Q: Which surface of the target, an alpha/beta superfamily hydrolase from Idiomarinaceae, does this 65-residue minibinder cover?

Target: MLVIFNHGKESGPWGSKIKVLAKTAEALGFSVTSVDYQGIDDPDQRVEKLTTYIEALTENFLLVGSSMGGYVATVAAAKTKSRGLFLMAPAFYLGGQANFDELTPACETQIVHGWKDDIVPVENSWRYAERTRAELHLVNDGHRLIDSLPQTNALFKRFLETLLKG

Starting binder: MRVLTIVYDEKGNEILEITDDGEIIKIRGSEDVDLEEIVRKVFAPLSREELKEILEKLKELAKEQ

Folding the sequences together gives this model.
């Protein structure tokens, strides 16, 4: 099964967070890739790039997204047969064409969000999770989730282990 | 009933669990966490009455620990 990472607006495909999570996925026997969205500022154009990439796949996959990458991964999960959705401070309700009050991926979804986030309000993840029944993990951290990375990685590992059993 | 939301302190301990029907079923004390701040940031679109009700419930649960 392929784990597809989706980075945020101002990062790249192999930032420190993605590298840590990719090692965890590889240790569990997953293949990993990260889509490079550098040069594409519009989240809806990023969605198009991701869905085009997914259409060419011949294997099962799951989606991981951070910030704008969380927006992108969630919209793609609703349009595809993603096996899971793991989100870090997803950029919900802040712009773009997606309607997060209607959009519902069919797969198991987990969200990690810091309640001190001053870029993406944590209440946006609460709003989404309350409607969709996504499992929400609220940590004592800001938007980048740097201090909570070990905890986020532990949650990601458990998420992947659950998918291997199903 | 499913635990939908889990809140953690800075050490990674679970301090609050909220079910999918909105009930708060677990509170653990943590000196590093301001529960009122979390409620305001997570539940910001609430009315004054709704916020007061949630804060009173949290105080009751904290006494039962």
């Amino acid at each position: 099964m392929l784990v597809i990472f989706n980075h945020g607006k101002e990062s790249g495909p192999w930032g420190s967070k993605i590298k840590v999570l990719a090692k965890t996925a590889e240790a569990l026997g997953f293949s990993v890739t990260s889509v490079d969205y550098q040069g594409i500022d519009d989240p809806d154009q990023r969605v198009e790039k991701l869905t085009t990439y997914i259409e060419a796949l011949t294997e099962n996959f799951l989606l991981v997204g951070s910030s704008m990458g969380g927006y992108v991964a969630t919209v793609a999960a609703a349009k595809t047969k993603s096996r899971g959705l793991f989100l870090m401070a997803p950029a919900f309700y802040l712009g773009g064409q997606a309607n997060f009050d209607e959009l519902t991926p069919a797969c198991e979804t987990q969200i990690v969000h810091g309640w001190k986030d001053d870029i993406v309000p944590v209440e946006n993840s609460w709003r989404y999770a309350e409607r969709t029944r996504a499992e929400l993990h609220l940590v004592n951290d800001g938007h980048r989730l740097i201090d909570s990375l070990p905890q986020t990685n532990a949650l990601f590992k458990r998420f992947l282990e659950t998918l291997l059993k199903g | 009933m499913r635990v939908l939301t889990i809140v953690y302190d800075e050490k990674g301990n679970e301090i609050l669990e909220i079910t999918d029907d909105g009930e708060i079923i677990k509170i653990r004390g943590s000196e590093d966490v301001d529960l009122e701040e979390i409620v305001r940031k997570v539940f910001a679109p609430l009315s004054r009455e709704e916020l007061k009700e949630i804060l009173e419930k949290l105080k009751e649960l904290a006494k039962e620990q």

A: It covers an exposed strand, target residues E135 to V139, along with the helix carrying W126 and the loop carrying W115. The binder's first strand pairs with the target strand, and its first helix lies against the tryptophans. Every residue we discuss above position 100 belongs to the target. All structures and effects on binding here are computational predictions, not measurements.

Q: In the first trial, how does Y8->Q compare with the starting binder in affinity?

A: It is predicted to fall short, so the start remains the running best. Y8, in the first strand, hydrogen-bonds to target H137, rests against H137, V139 and Q151, and pairs its backbone with L138. Glutamine may be too small and flexible to replace the ring, but the variant has no reliable placement to confirm that.

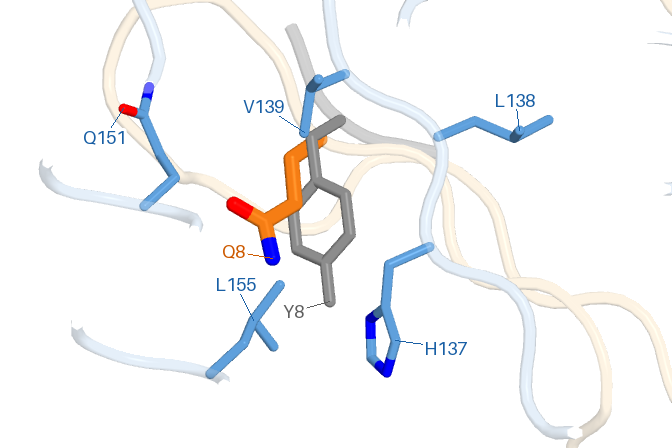
Y8->Q is shown with the old side chain in gray, the new one in orange, and target H137, L138, V139, Q151 and L155 in blue. Here and below, any dashes link polar atoms that lie close in one sampled model; the discussion ignores those that don't recur across predictions.

Q: What happens to affinity when E10->K is introduced?

A: Predicted affinity rises, and K10 joins the running best. Either residue at this loop position touches target N140, but binder D32 now gains a backbone hydrogen bond to N140. Lysine may also suit the nearby target D147 better than an acid does.

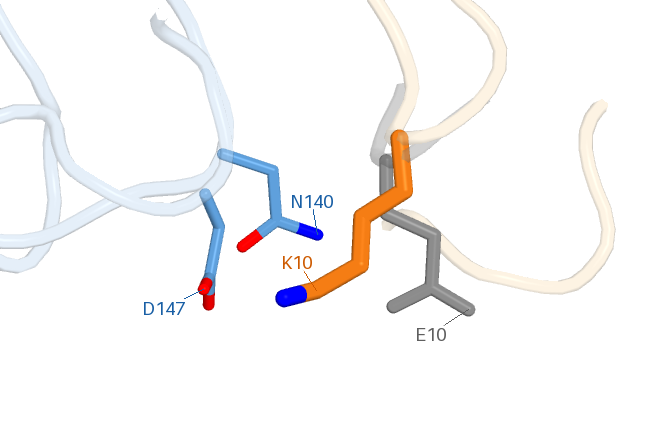
E10->K is shown with target N140 and D147.

Q: Would T5->I, I38->P and V42->M together count as affinity-maturing?

A: No, they erode predicted affinity severely and are dropped. Position 5 keeps its partners, but in the first helix position 38 leaves target W115 and position 42 leaves W126 and L138. Binder D32 and V33 lose their contacts too. Proline may distort the helix, although the trial cannot assign blame.

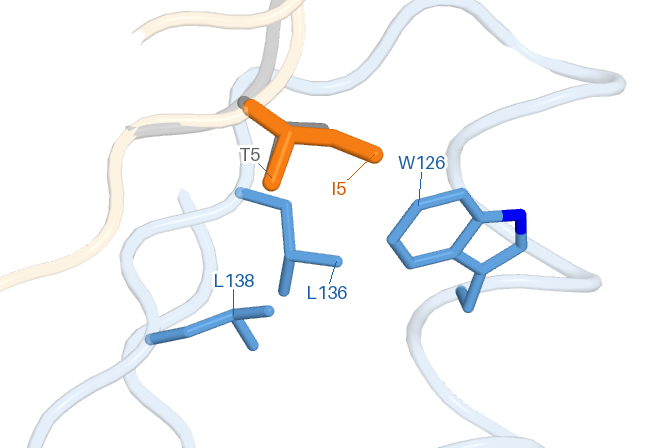
T5->I, one mutation of this set, appears with target W126, L136 and L138.

Q: How does T5->I alone compare with the running best?

A: It falls short in the prediction, so T5 stays. Isoleucine meets the same target residues as threonine, W126, L136 and L138, so the contacts do not explain the loss.

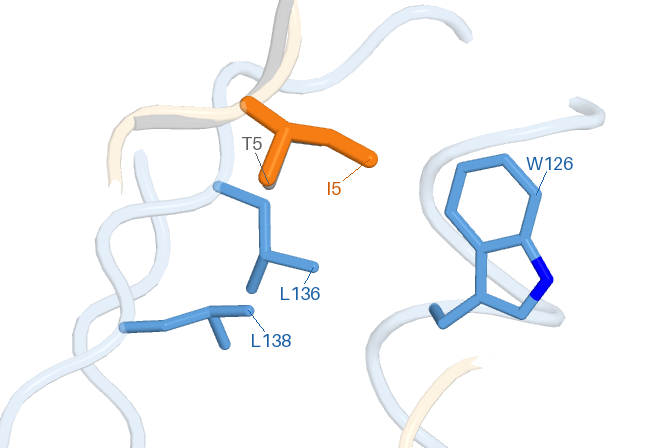
T5->I is shown beside target W126, L136 and L138.

Q: What does L4->P do to affinity?

A: Computed affinity falls, and L4 stays. Leucine lies against target R133 and A134. Proline keeps a backbone hydrogen bond to L136 but gives up that packing. It also lacks an amide hydrogen and restricts the backbone, which generally suits a paired strand poorly.

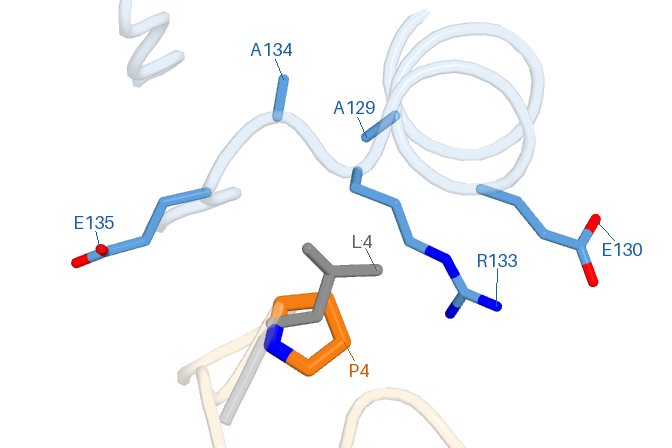
L4->P appears with target A129, E130, R133, A134 and E135.

Q: Is I6->S an affinity-maturing mutation?

A: No, predicted affinity stays about flat, and I6 is retained. Both residues form backbone hydrogen bonds with target L136 and L138. This position seems to work through its main chain, which serine supplies equally well.

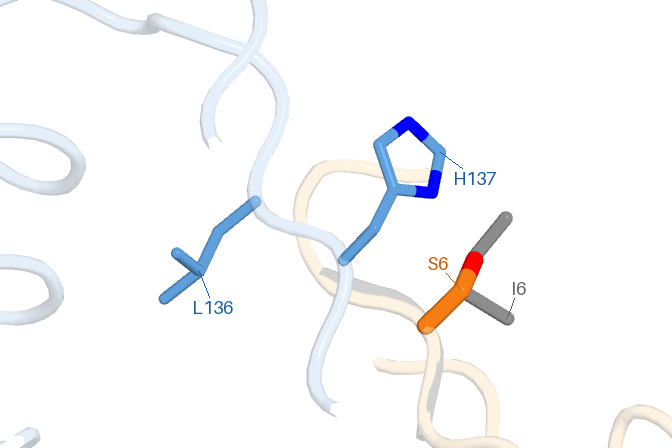
I6->S is shown with target L136 and H137.

Q: How does a variant with R2->K, V33->A and K59->E compare with the running best?

A: It is predicted to bind less well and is set aside. R2 forms a salt bridge with target E108 and a hydrogen bond to the R133 backbone, whereas K2 finds no lasting partner. A33 only grazes W115, where valine sits against it. Position 59 is off the interface either way. The losses at 2 and 33 are plausible causes, but neither is isolated.

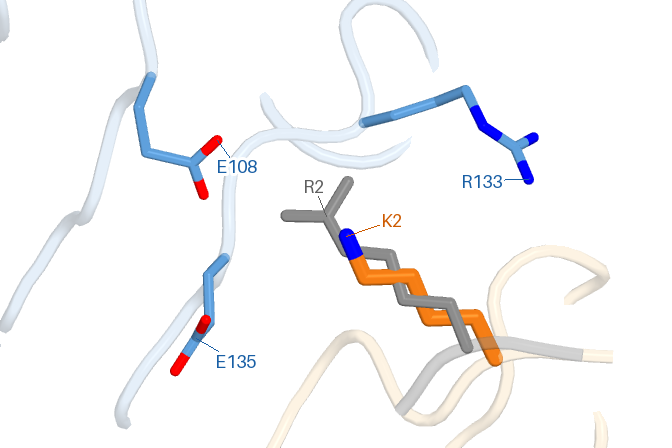
R2->K appears with target E108, R133 and E135.

Q: What happens to affinity with Y8->F?

A: Modelled affinity falls sharply, so Y8 stays. The binder adopts a different pose, with F8 against target W126, A129, E130 and R133 instead of H137, V139 and Q151. Since only a hydroxyl is removed, the hydrogen bond to H137 probably helps set the binder's position.

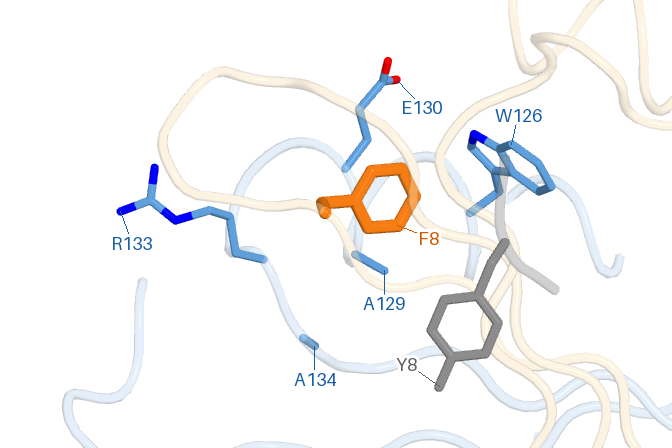
Y8->F is shown with the old binder laid onto the new pose, near target W126, A129, E130 and R133.

Q: Would L4->I, Y8->M and K10->E mature affinity?

A: No, they greatly erode predicted affinity and are discarded. The original residues touch target R133 and A134, the H137 region, and N140, respectively, while the variant has no dependable pose. Losing the tyrosine and undoing K10 are both suspects, and the effect of I4 is unknown.

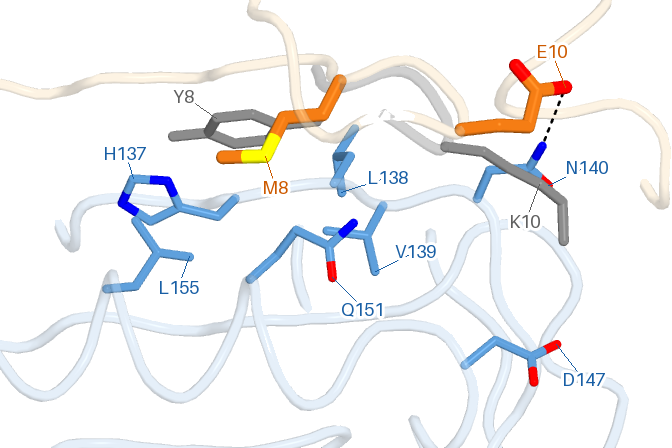
Y8->M and K10->E appear with target residues including H137, V139, N140 and D147.

Q: How does K41->H measure up to the running best?

A: It falls short in predicted affinity and is not kept. K41, in the first helix, only brushes target W115, K116, V122 and E123. Histidine settles against W115, and binder R2, V3 and I6 gain packing. However, L4 and D20 stop packing against R133, and D32 loses its bond to N140, so the trade appears unfavorable.

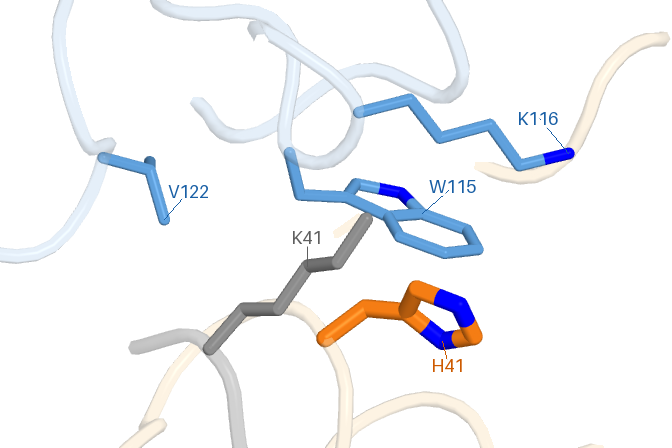
K41->H is shown with target W115, K116 and V122.

Q: What happens when K41->R is introduced?

A: Predicted affinity rises, and R41 joins K10 in the running best. In place of lysine's glancing contacts, arginine lies against target W115, hydrogen-bonds to its backbone and forms a salt bridge with D118. Its long reach and flat, charged tip seem well suited to an aromatic ring with polar partners close by.

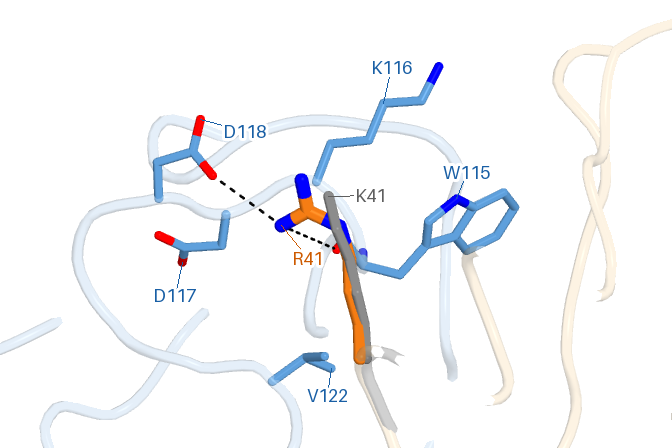
K41->R appears with target W115, K116, D117, D118 and V122.

Q: Is Y8->M on its own affinity-maturing?

A: No, it erodes computed affinity heavily, and Y8 stays. Tyrosine packs against target H137 and hydrogen-bonds to it, while the methionine variant cannot be placed with confidence. A hydrophobic side chain apparently is not enough here.

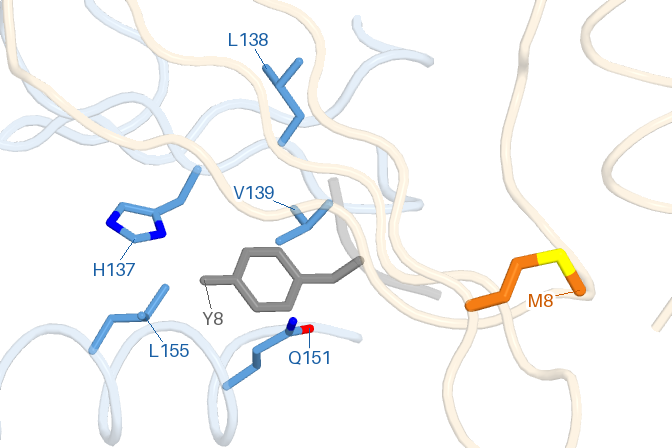
Y8->M is shown with the variant laid onto the earlier design's pose, near target H137, L138, V139 and Q151.

Q: How does the combination of R2->V, K10->E and R41->K compare with the running best?

A: It is predicted to fall far short and is dropped. Position 2 loses its salt bridge with target E108, and position 41 loses the one with D118 along with its hold on W115. E10 still touches N140. Two helpful mutations are reversed at once, which probably contributes.

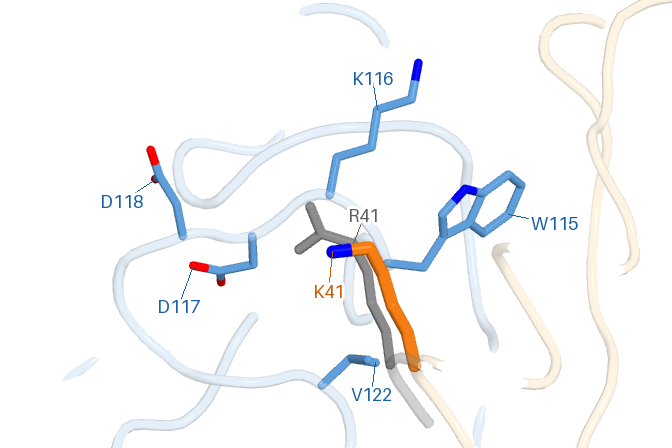
R41->K is shown with target W115, K116, D117, D118 and V122.

Q: What do R2->D, L4->S and K10->Q do to affinity?

A: It is expected to fall, so none is kept. D2 cannot form the salt bridge with target E108, S4 retains the backbone bond to L136 without covering R133 and A134, and Q10 only skims N140 and D147. Each gives something up, and their shares cannot be separated.

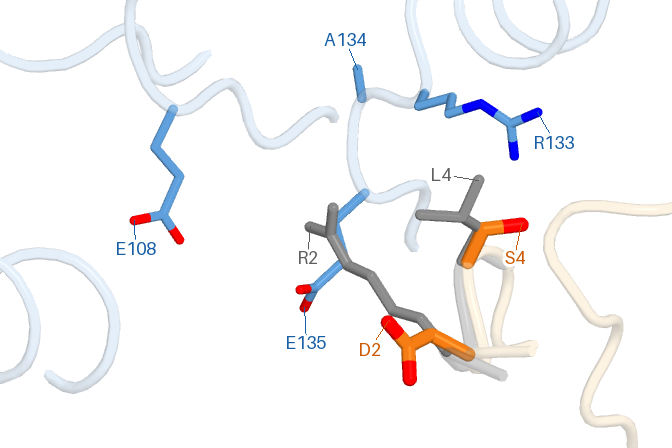
L4->S and R2->D appear with target E108, R133, A134 and E135.

Q: Would T5->I mature affinity now that R41 is present?

A: No, it erodes predicted affinity steeply, and T5 stays. Position 5 again keeps target W126, L136 and L138, while binder V33 loses contact with W115. Extra bulk might shift the neighboring packing, but the contacts explain little of so large a drop.

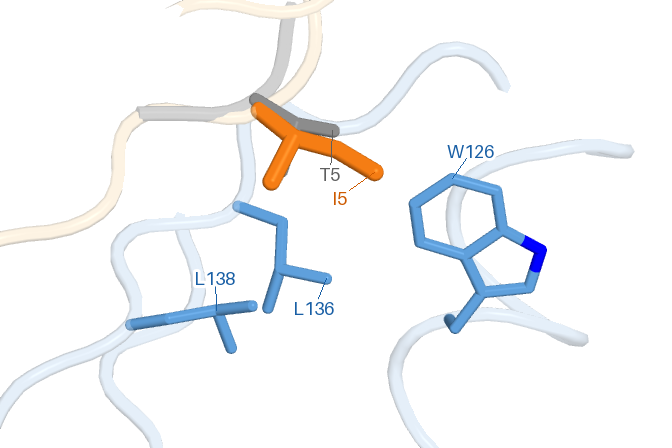
T5->I appears among target W126, L136 and L138.

Q: How does a variant with D9->N, V42->W and F43->Y compare with the running best?

A: It falls far short in the prediction and is rejected. D9 has only slight contact with target Q151, whereas V42 nestles among V122, W126 and L138, and F43 meets W126. Larger rings could crowd that patch, but with several mutations and no trustworthy pose, this is conjecture.

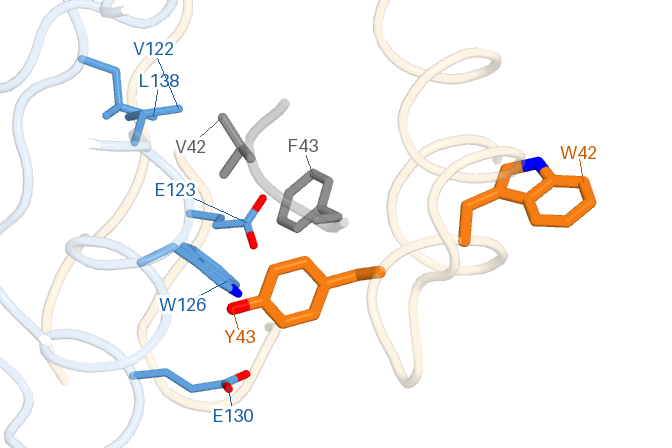
V42->W and F43->Y are shown with the variant laid onto the earlier design's pose, near target V122, E123, W126 and L138.

Q: What happens to affinity with R48->E?

A: Predicted affinity holds roughly steady, and the running best is unchanged. Position 48, in the second helix, has no persistent target contact with either charge. Binder K10 gains a salt bridge with target D147, without evident benefit.

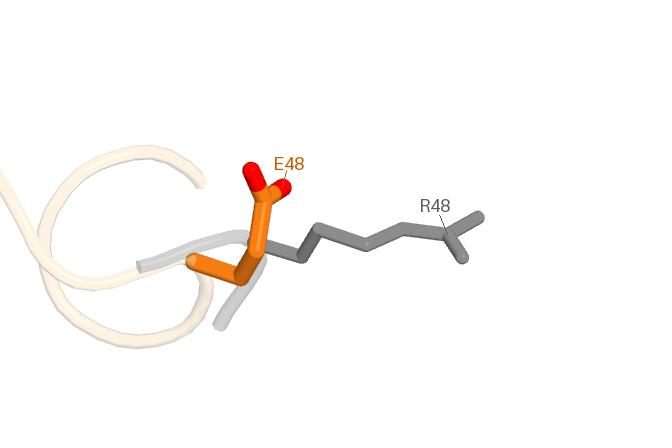
R48->E is shown with no target residue close enough to draw.

Q: Would E37->K be considered affinity-maturing?

A: No, it strongly erodes modelled affinity, so E37 stays. The glutamate, in the first helix, rests against target W115, and lysine loses that contact. Binder R41 also loses its salt bridge with D118, although R41 and R2 gain hydrogen bonds to the backbones of D117 and R133, respectively. A positive charge one helical turn from R41 may push the arginine out of position.

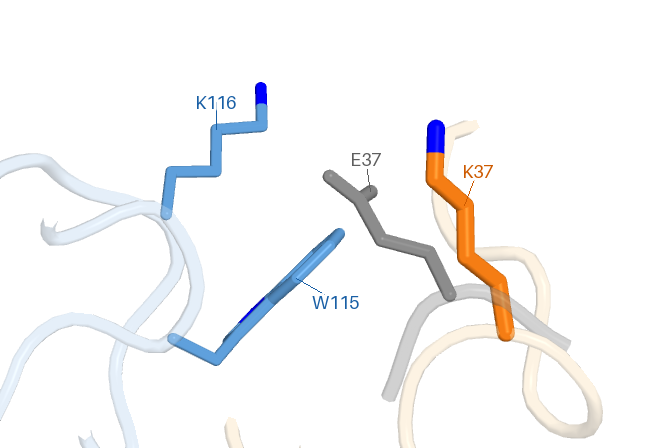
E37->K appears with target W115 and K116.

Q: How do T5->I, I38->V and R48->E together compare with the running best?

A: They are predicted to outperform it by a wide margin, and all are carried forward. I5 touches target L136 and L138 but no longer W126, and the smaller V38 keeps W115. Binder A44 and P45 now reach E123, and R2 hydrogen-bonds to the R133 backbone.

On the same background, T5->I alone is predicted to be very harmful and R48->E about neutral. Trimming position 38 may make room for a larger residue at 5, but I38->V is never tried alone, so the credit belongs to the combination.

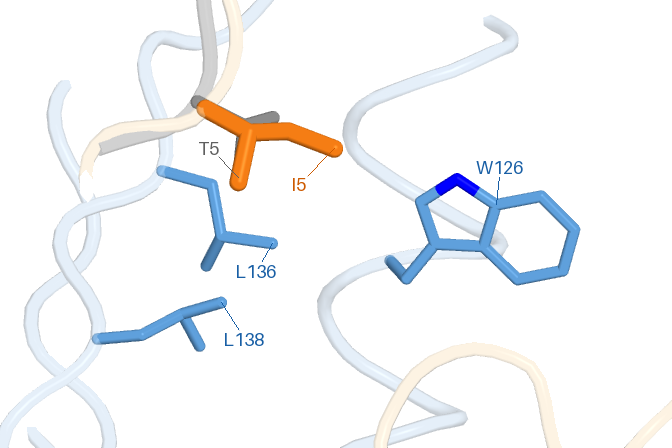
T5->I, one mutation of this combination, is shown with target W126, L136 and L138.

Q: Which design ranks highest overall?

A: The one carrying T5->I, E10->K, I38->V, K41->R and R48->E. It is predicted to bind far better than the start, with a confidently modelled interface.

Final binder: MRVLIIVYDKKGNEILEITDDGEIIKIRGSEDVDLEEVVRRVFAPLSEEELKEILEKLKELAKEQ

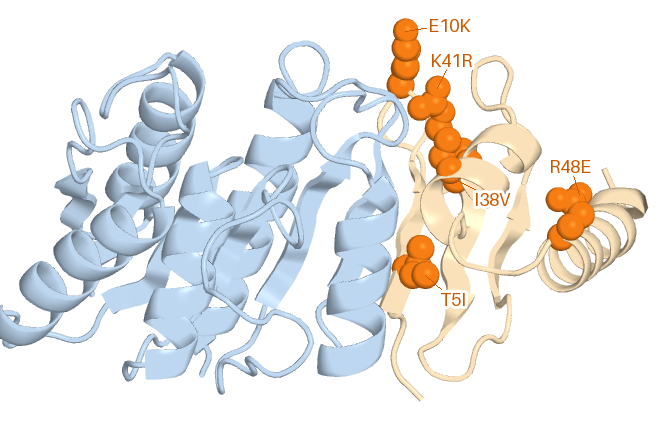
The whole final complex is shown with the target in pale blue, the binder in pale orange, and side chains that differ from the start as orange spheres.

Q: What does this target want from a binder?

A: The predictions favor a strand paired with target L136 and L138. Binder position 8 wants tyrosine, apparently for both its ring and its hydroxyl at H137. Leucine suits position 4 beside R133, while position 6 tolerates serine. In the loops, lysine is favored over glutamate at 10, and R2 is worth keeping, though it is only changed alongside other residues.

They also favor covering both target tryptophans. Binder V7, V33, E37, V38 and R41 surround W115, with arginine preferred to lysine or histidine at 41, even though its D118 salt bridge is absent from the final model. V42, F43, P45 and L46 cover W126.

They disfavor proline at 4, lysine at 37, and the combinations that put proline at 38 or larger residues at 42. Isoleucine at 5 is favored only in the company of V38 and E48, so these positions are best chosen together.